Engineer: The target is S-phase kinase-associated protein 1A: MSDAAAPAQDAPAQEDLRKVNLVSMDGDSFEVSRSVAAMSELVKTLISDDADDDEVQEIPLPNVKSPVLSKVIEFCSQHHNSPMREIEKPLKSADMHDVVSDWDANFVDIEQEILFELILAANYMDIKSLLDLACAKVASMIKGKTPQEIRETFNIVNDFTPEEEAQIREENKWCEEA

The starting minibinder is: PTVEEKEDAIIERAARRLEESGESPIAILKSEWVRLVEALGGEPEDVIIDSFAAVLFRLFSLKNEWLARQ

Co-folded model of the target and the binder:
Amino acid sequence: MSDAAAPAQDAPAQEDLRKVNLVSMDGDSFEVSRSVAAMSELVKTLISDDADDDEVQEIPLPNVKSPVLSKVIEFCSQHHNSPMREIEKPLKSADMHDVVSDWDANFVDIEQEILFELILAANYMDIKSLLDLACAKVASMIKGKTPQEIRETFNIVNDFTPEEEAQIREENKWCEEA
Amino acid sequence: PTVEEKEDAIIERAARRLEESGESPIAILKSEWVRLVEALGGEPEDVIIDSFAAVLFRLFSLKNEWLARQ
Repeated sequence: MSDAAAPAQDAPAQEDLRKVNLVSMDGDSFEVSRSVAAMSELVKTLISDDADDDEVQEIPLPNVKSPVLSKVIEFCSQHHNSPMREIEKPLKSADMHDVVSDWDANFVDIEQEILFELILAANYMDIKSLLDLACAKVASMIKGKTPQEIRETFNIVNDFTPEEEAQIREENKWCEEA
Repeated sequence: PTVEEKEDAIIERAARRLEESGESPIAILKSEWVRLVEALGGEPEDVIIDSFAAVLFRLFSLKNEWLARQ
């Protein structure tokens, strides 16, 4: 039975500064505070309450490459004690600076491959705010664009069959210029 | 086809590509997002974004299951 009547954080200055090691797919170890690591619901469930003593727990994350894990830790370090603003839907603008903080907008102004890897990592590690932010960035890149503009934005070679092309064109007739 | 049917088609193709193509999961994810957005071009933006989120979670399940089998 959870005790929902008691606020757990009466003293927000009492962050859990004990360390854990997050170990990437590449085998690189990233030492972070438990407060930072707890942004990930996956990692939070793996942290032992009484393995606490003098040892730094190692938490393997076999699906996350080092460059991506570094970006994840950067996000968690920024937001573990300063929660990200909730992102309103639908997006009111294609400019991320209009919908999130400047820090968050700049954080996702990155190479597309890394952005998609962040989406996968945020989902795997269950970091809802990071997932929301990265998905909002993708939505902003799509907002108000035609299918051709979207293909150009993502540098995608069209691999639809003629039948798929015809079906898509029929379903998108309302999107034609005029 | 309904939004759900278009999502299912995307997921089925992604699953096949994971098993057969040798492409990275990221390459598959990226191209399948574009295909989904194009397939939903007649829908309101809110529907497209909700469909994106739903497909994202299903693709992660596929990827994780596929990796567990490797």

Analyst: Every structure and outcome here comes from computational prediction, not from measurement.

Engineer: Would R35W+E38M, in the binder's second helix, hurt its grip on the target?

Analyst: No, predicted binding holds steady. Two charged side chains become hydrophobic, but neither version has a reliable placement on the target, so there are no contacts to interpret. The starting design remains the baseline.

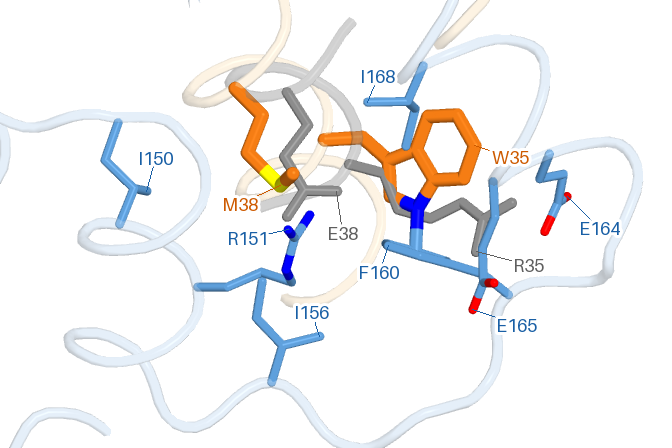
R35W+E38M with target residues including I150, R151 and E164, with old side chains in gray, new ones in orange and the target's in blue. The close-ups each come from a single predicted structure, whose polar contacts are dashed; the text counts only contacts that most of the models share.

Engineer: Which direction does binding move with G41E, in the loop after that helix?

Analyst: Nowhere; the prediction stays flat. Trading flexible glycine for acidic glutamate leaves the binder's position just as uncertain, and the change is not kept.

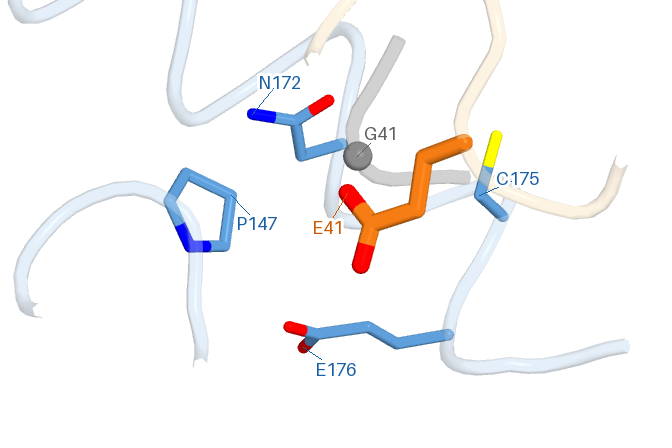
G41E with target residues P147, N172, C175 and E176.

Engineer: What does L29N, in the second helix, do to affinity?

Analyst: It is predicted to lower it, so leucine stays. Asparagine is more polar and less suited to a helix, which might unsettle the fold, but neither version docks clearly enough for contacts to explain the loss.

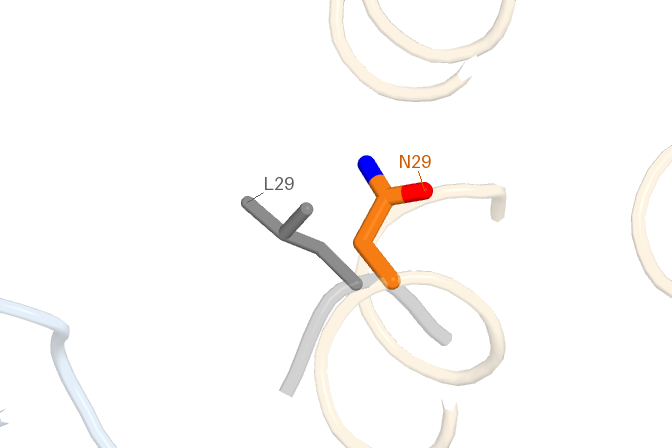
L29N, with the old binder overlaid on the new pose and no target residue near enough to draw.

Engineer: Is binding impaired by R17H+F60M, in the first and third helices?

Analyst: No, it's preserved in the prediction. With histidine for arginine and flexible methionine for an aromatic ring, there is still no trustworthy interface. The baseline stands.

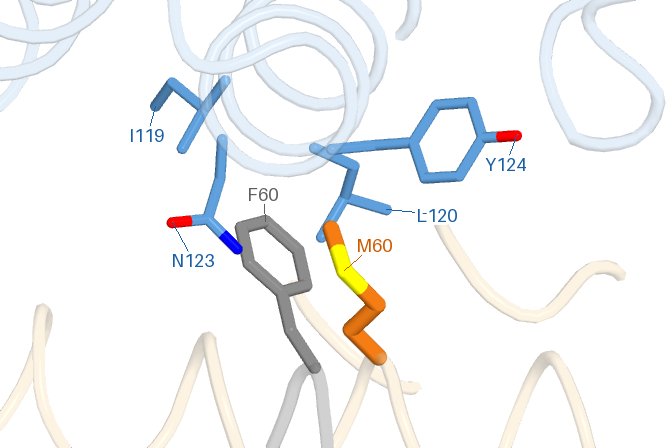
F60M with target residues I119, L120, N123 and Y124.

Engineer: Is K30G, in the second helix, an upgrade over the baseline?

Analyst: No, it's a predicted downgrade and is dropped. Glycine removes a long, charged side chain and tends to loosen helices. Either could matter, though the binder's placement is unresolved before and after.

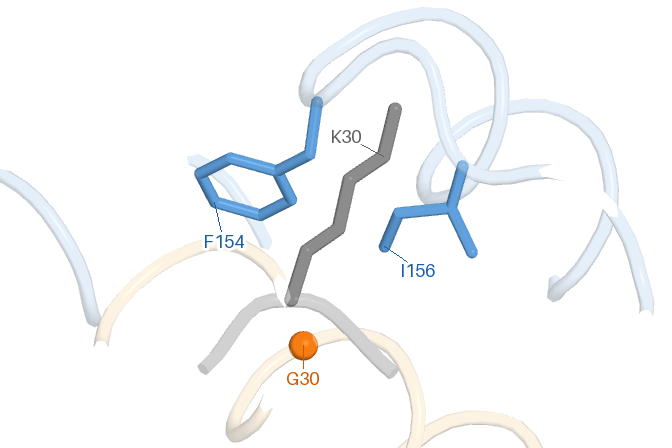
K30G, with the old binder overlaid on the new pose, beside target residues F154 and I156.

Engineer: Would W33L, also in the second helix, hurt the binder's grip?

Analyst: No, it is expected to improve it. The binder now takes a defined position, with its L33 only grazing target F116. So light a contact suggests that the benefit lies in removing tryptophan's bulk, which may obstruct docking. W33L joins the baseline.

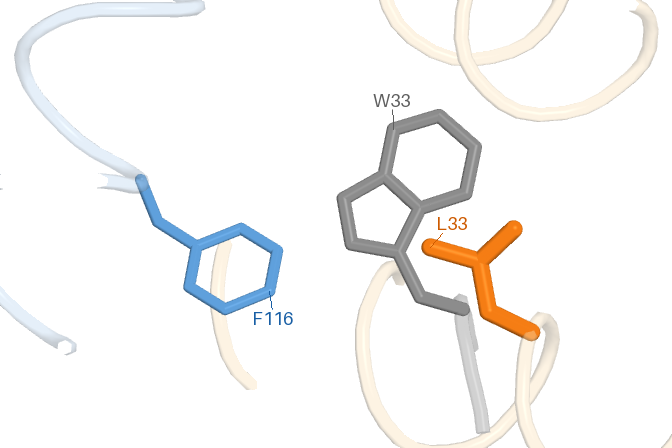
W33L with target residue F116.

Engineer: Which way does binding move with E12R, in the first helix?

Analyst: Computed binding stays level. Neither glutamate nor arginine makes a lasting contact with the target, which probably explains why reversing the charge matters so little. The binder keeps E12.

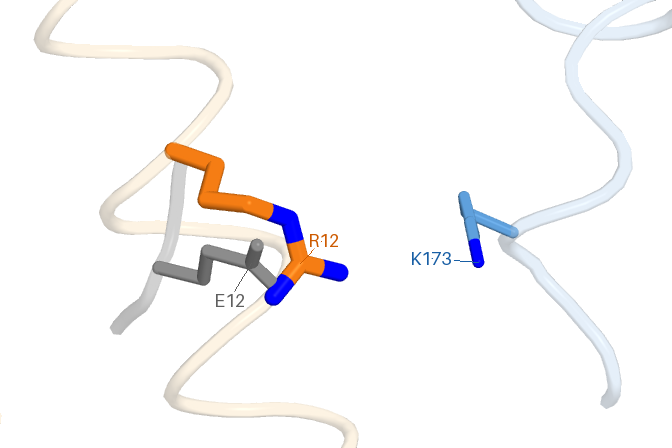
E12R with target residue K173.

Engineer: What does F60A, in the third helix, do to affinity?

Analyst: It raises predicted affinity greatly and is carried forward. Phenylalanine rests against target I119 and L120, while alanine sits against L120 and N123. Nearby, binder S61 and N64 gain hydrogen bonds to target N123, and N64 also meets target Y124. A small side chain plausibly lets the helix settle closer. Methionine may still be too large, though its step involves a second change and a baseline with no clear docking.

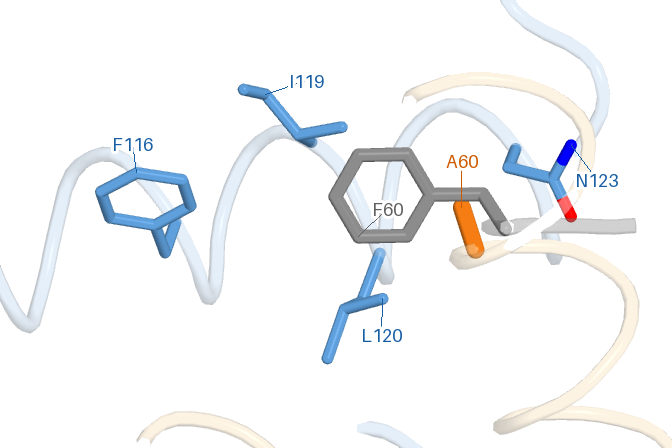
F60A with target residues F116, I119, L120 and N123.

Engineer: Is binding impaired by E45K, early in the third helix?

Analyst: Yes, severely in the prediction. Binder E45 forms a salt bridge with target K143 and a hydrogen bond to the backbone of target G144. Lysine holds no stable contact, and the binder shifts. Replacing an attractive charge pair with two positive charges is the likely cause, and E45 stays.

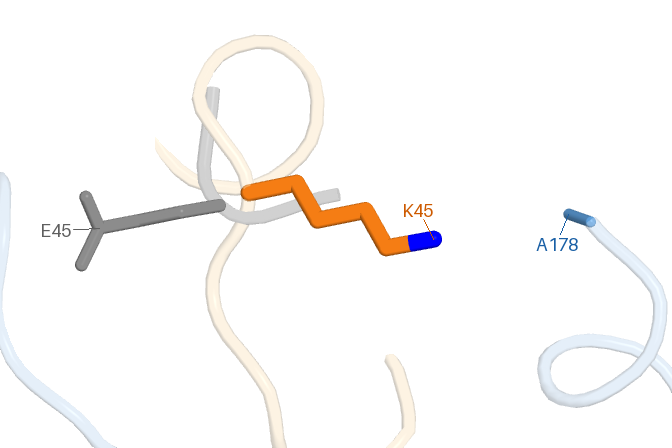
E45K, with the old binder overlaid on the new pose, beside target residue A178.

Engineer: Is I26Y+S31R, both in the second helix, an upgrade?

Analyst: No, it's a large predicted downgrade. Binder I26 lies against target E113, F116, E117 and L120, whereas tyrosine retains only E113 and F116. Binder S31 brushes target I156, and arginine finds no regular partner. The binder also moves, and its V34 loses target R151. Tyrosine may fit poorly in isoleucine's place, but this step cannot separate the two changes. Neither is kept.

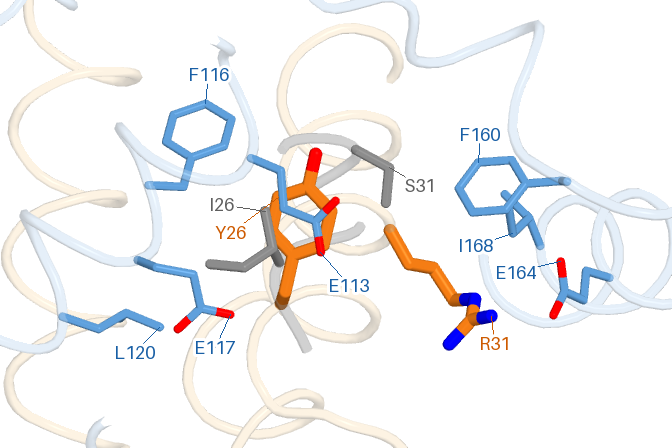
I26Y+S31R with target residues including E113, F116, L120 and F160.

Engineer: Would K30F hurt the binder's grip?

Analyst: Yes, it would sharply weaken modelled binding. In the current baseline, binder K30 reaches from the second helix to lie along target F116 and F154, hydrogen bonding to Q112 and the F154 backbone. With phenylalanine, reliable docking disappears. The site seems to want a slender hydrocarbon chain with a polar tip, which neither phenylalanine nor glycine offers. Lysine stays.

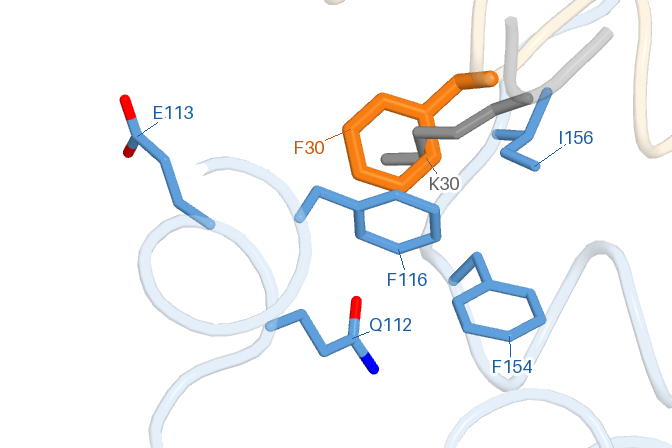
K30F with target residues Q112, E113, F116, F154 and I156.

Engineer: Which direction does binding move with G41E+A53M, in the loop and the third helix?

Analyst: Steeply upward in the prediction, and both changes enter the baseline. Binder A53 has no consistent contact, but methionine reaches target C135, A136 and A139. Binder V34 also gains target P147 and I150. Position 41 has no steady partner before or after. Methionine covering a hydrophobic patch is a plausible explanation, especially as G41E alone is neutral in the starting design, but no step isolates A53M.

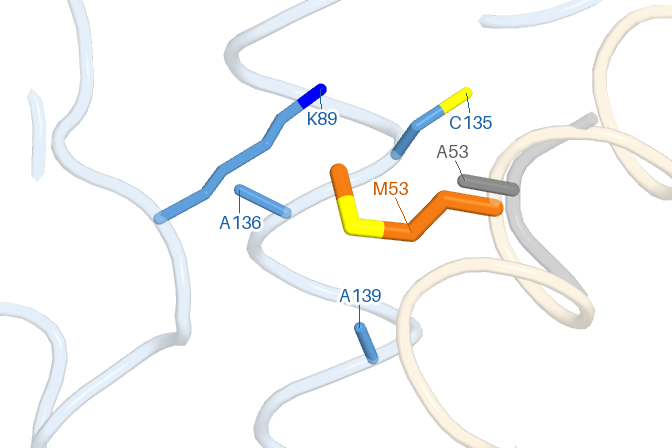
A53M with target residues K89, C135, A136 and A139.

Engineer: What does E41W, in that loop, do to affinity?

Analyst: Nothing meaningful; predicted affinity holds. Unlike glutamate, tryptophan settles against target T146 and P147, but binder V34 loses its own contact with P147. The gain and loss may cancel, and the baseline keeps E41.

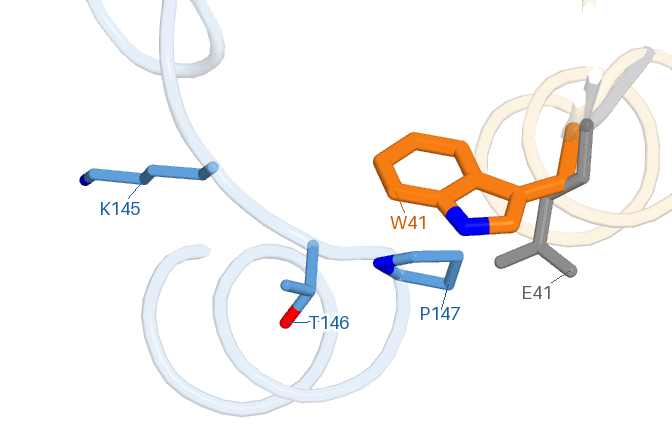
E41W with target residues K145, T146 and P147.

Engineer: Is binding impaired by F57R, in the third helix?

Analyst: Not at all; it's predicted to be enhanced, and the change is kept. Phenylalanine leans on target L131. Arginine preserves that contact, adds target C135 and forms a salt bridge with target D132, apparently outweighing the nearby positive charge of target K89. Elsewhere, binder S31 meets target D159, and binder R35 gains a hydrogen bond to the D159 backbone and a salt bridge with target E164. Binder K30 loses its hydrogen bond to the backbone of target F154.

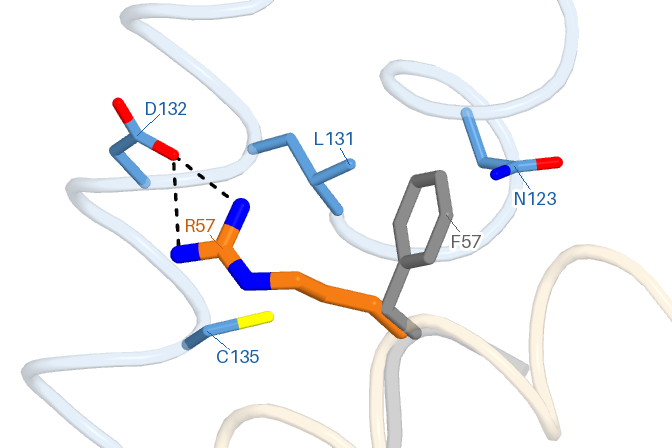
F57R with target residues N123, L131, D132 and C135.

Engineer: Is S61N, a turn further along, an upgrade over the baseline?

Analyst: No, it's a sideways move in predicted binding, so serine stays. Its hydrogen bond to target N123 gives way to a glancing touch from asparagine. Binder I26 loses target L120, while binder K30 regains its bond to the backbone of target F154. The serine's bond seems either dispensable or compensated for.

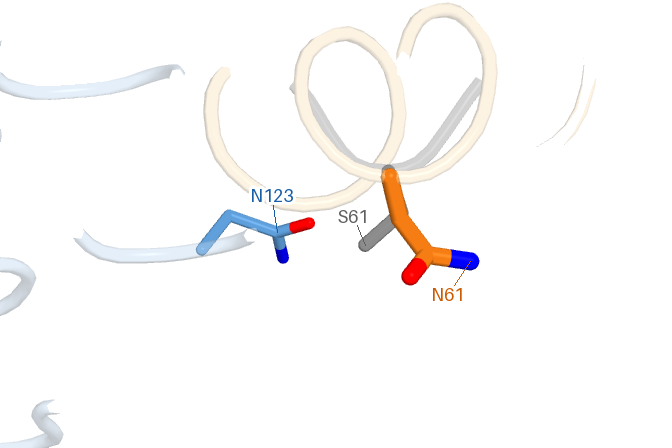
S61N with target residue N123.

Engineer: Would E41D+E45Y, in the loop and the third helix, hurt the binder's grip?

Analyst: Yes, it is expected to weaken binding, and the baseline stands. Binder E41 now skims target P147, a touch the shorter aspartate lacks. Tyrosine at 45 lies against target K143 and G144 and keeps the backbone hydrogen bond, but gives up the salt bridge. Binder I49 loses target L91, while binder K30 recovers its bond to the backbone of target F154. Together with E45K, this suggests that negative charge matters at 45, though E41D may contribute.

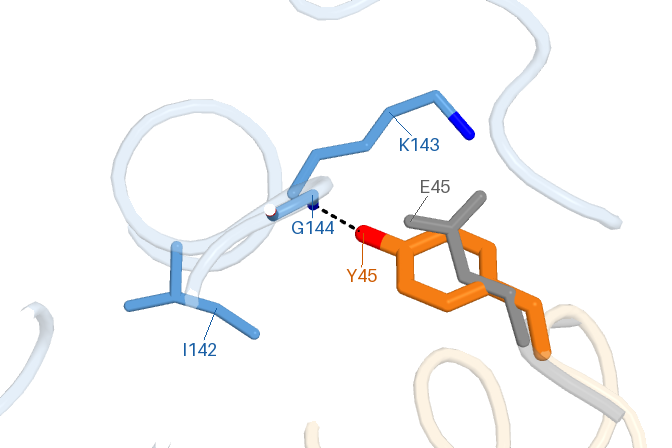
E45Y with target residues I142, K143 and G144.

Engineer: Which design ranks best overall?

Analyst: The one carrying W33L+G41E+A53M+F57R+F60A, which has a confidently modelled interface and is predicted to bind far better than the start: PTVEEKEDAIIERAARRLEESGESPIAILKSELVRLVEALEGEPEDVIIDSFMAVLRRLASLKNEWLARQ

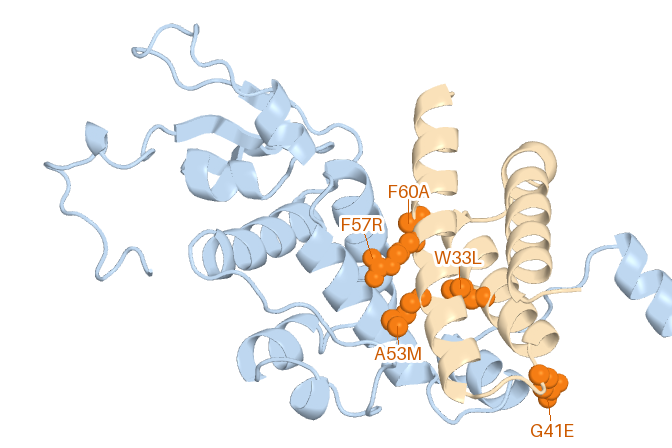
The whole final complex, with the target in pale blue, the binder in pale orange and side chains that differ from the start as orange spheres.

Engineer: What does this target want from a binder?

Analyst: The predictions favor a hydrophobic face across the binder's second and third helices. On the second, I26 covers target F116 and L120, while V34 and V37 meet target I150. On the third, I49, F52, M53 and L56 cover the target surface around C135, V138, A139 and I142.

They also favor matched polar partners around that face. In the final model, binder K30 pairs with target Q112 and E113, an acidic E45 with target K143, and a long, basic R57 with target D132. Binder R35 reaches target D159 and E164, binder E38 meets target R151, and binder N64 hydrogen bonds to target N123.

Less bulk is favored at two binder positions, with leucine over tryptophan at 33 and alanine over phenylalanine at 60, while 12, 41 and 61 tolerate the single changes tried. The predictions argue against losing the acid at 45, placing glycine or phenylalanine at 30, putting asparagine at 29, or combining I26Y with S31R.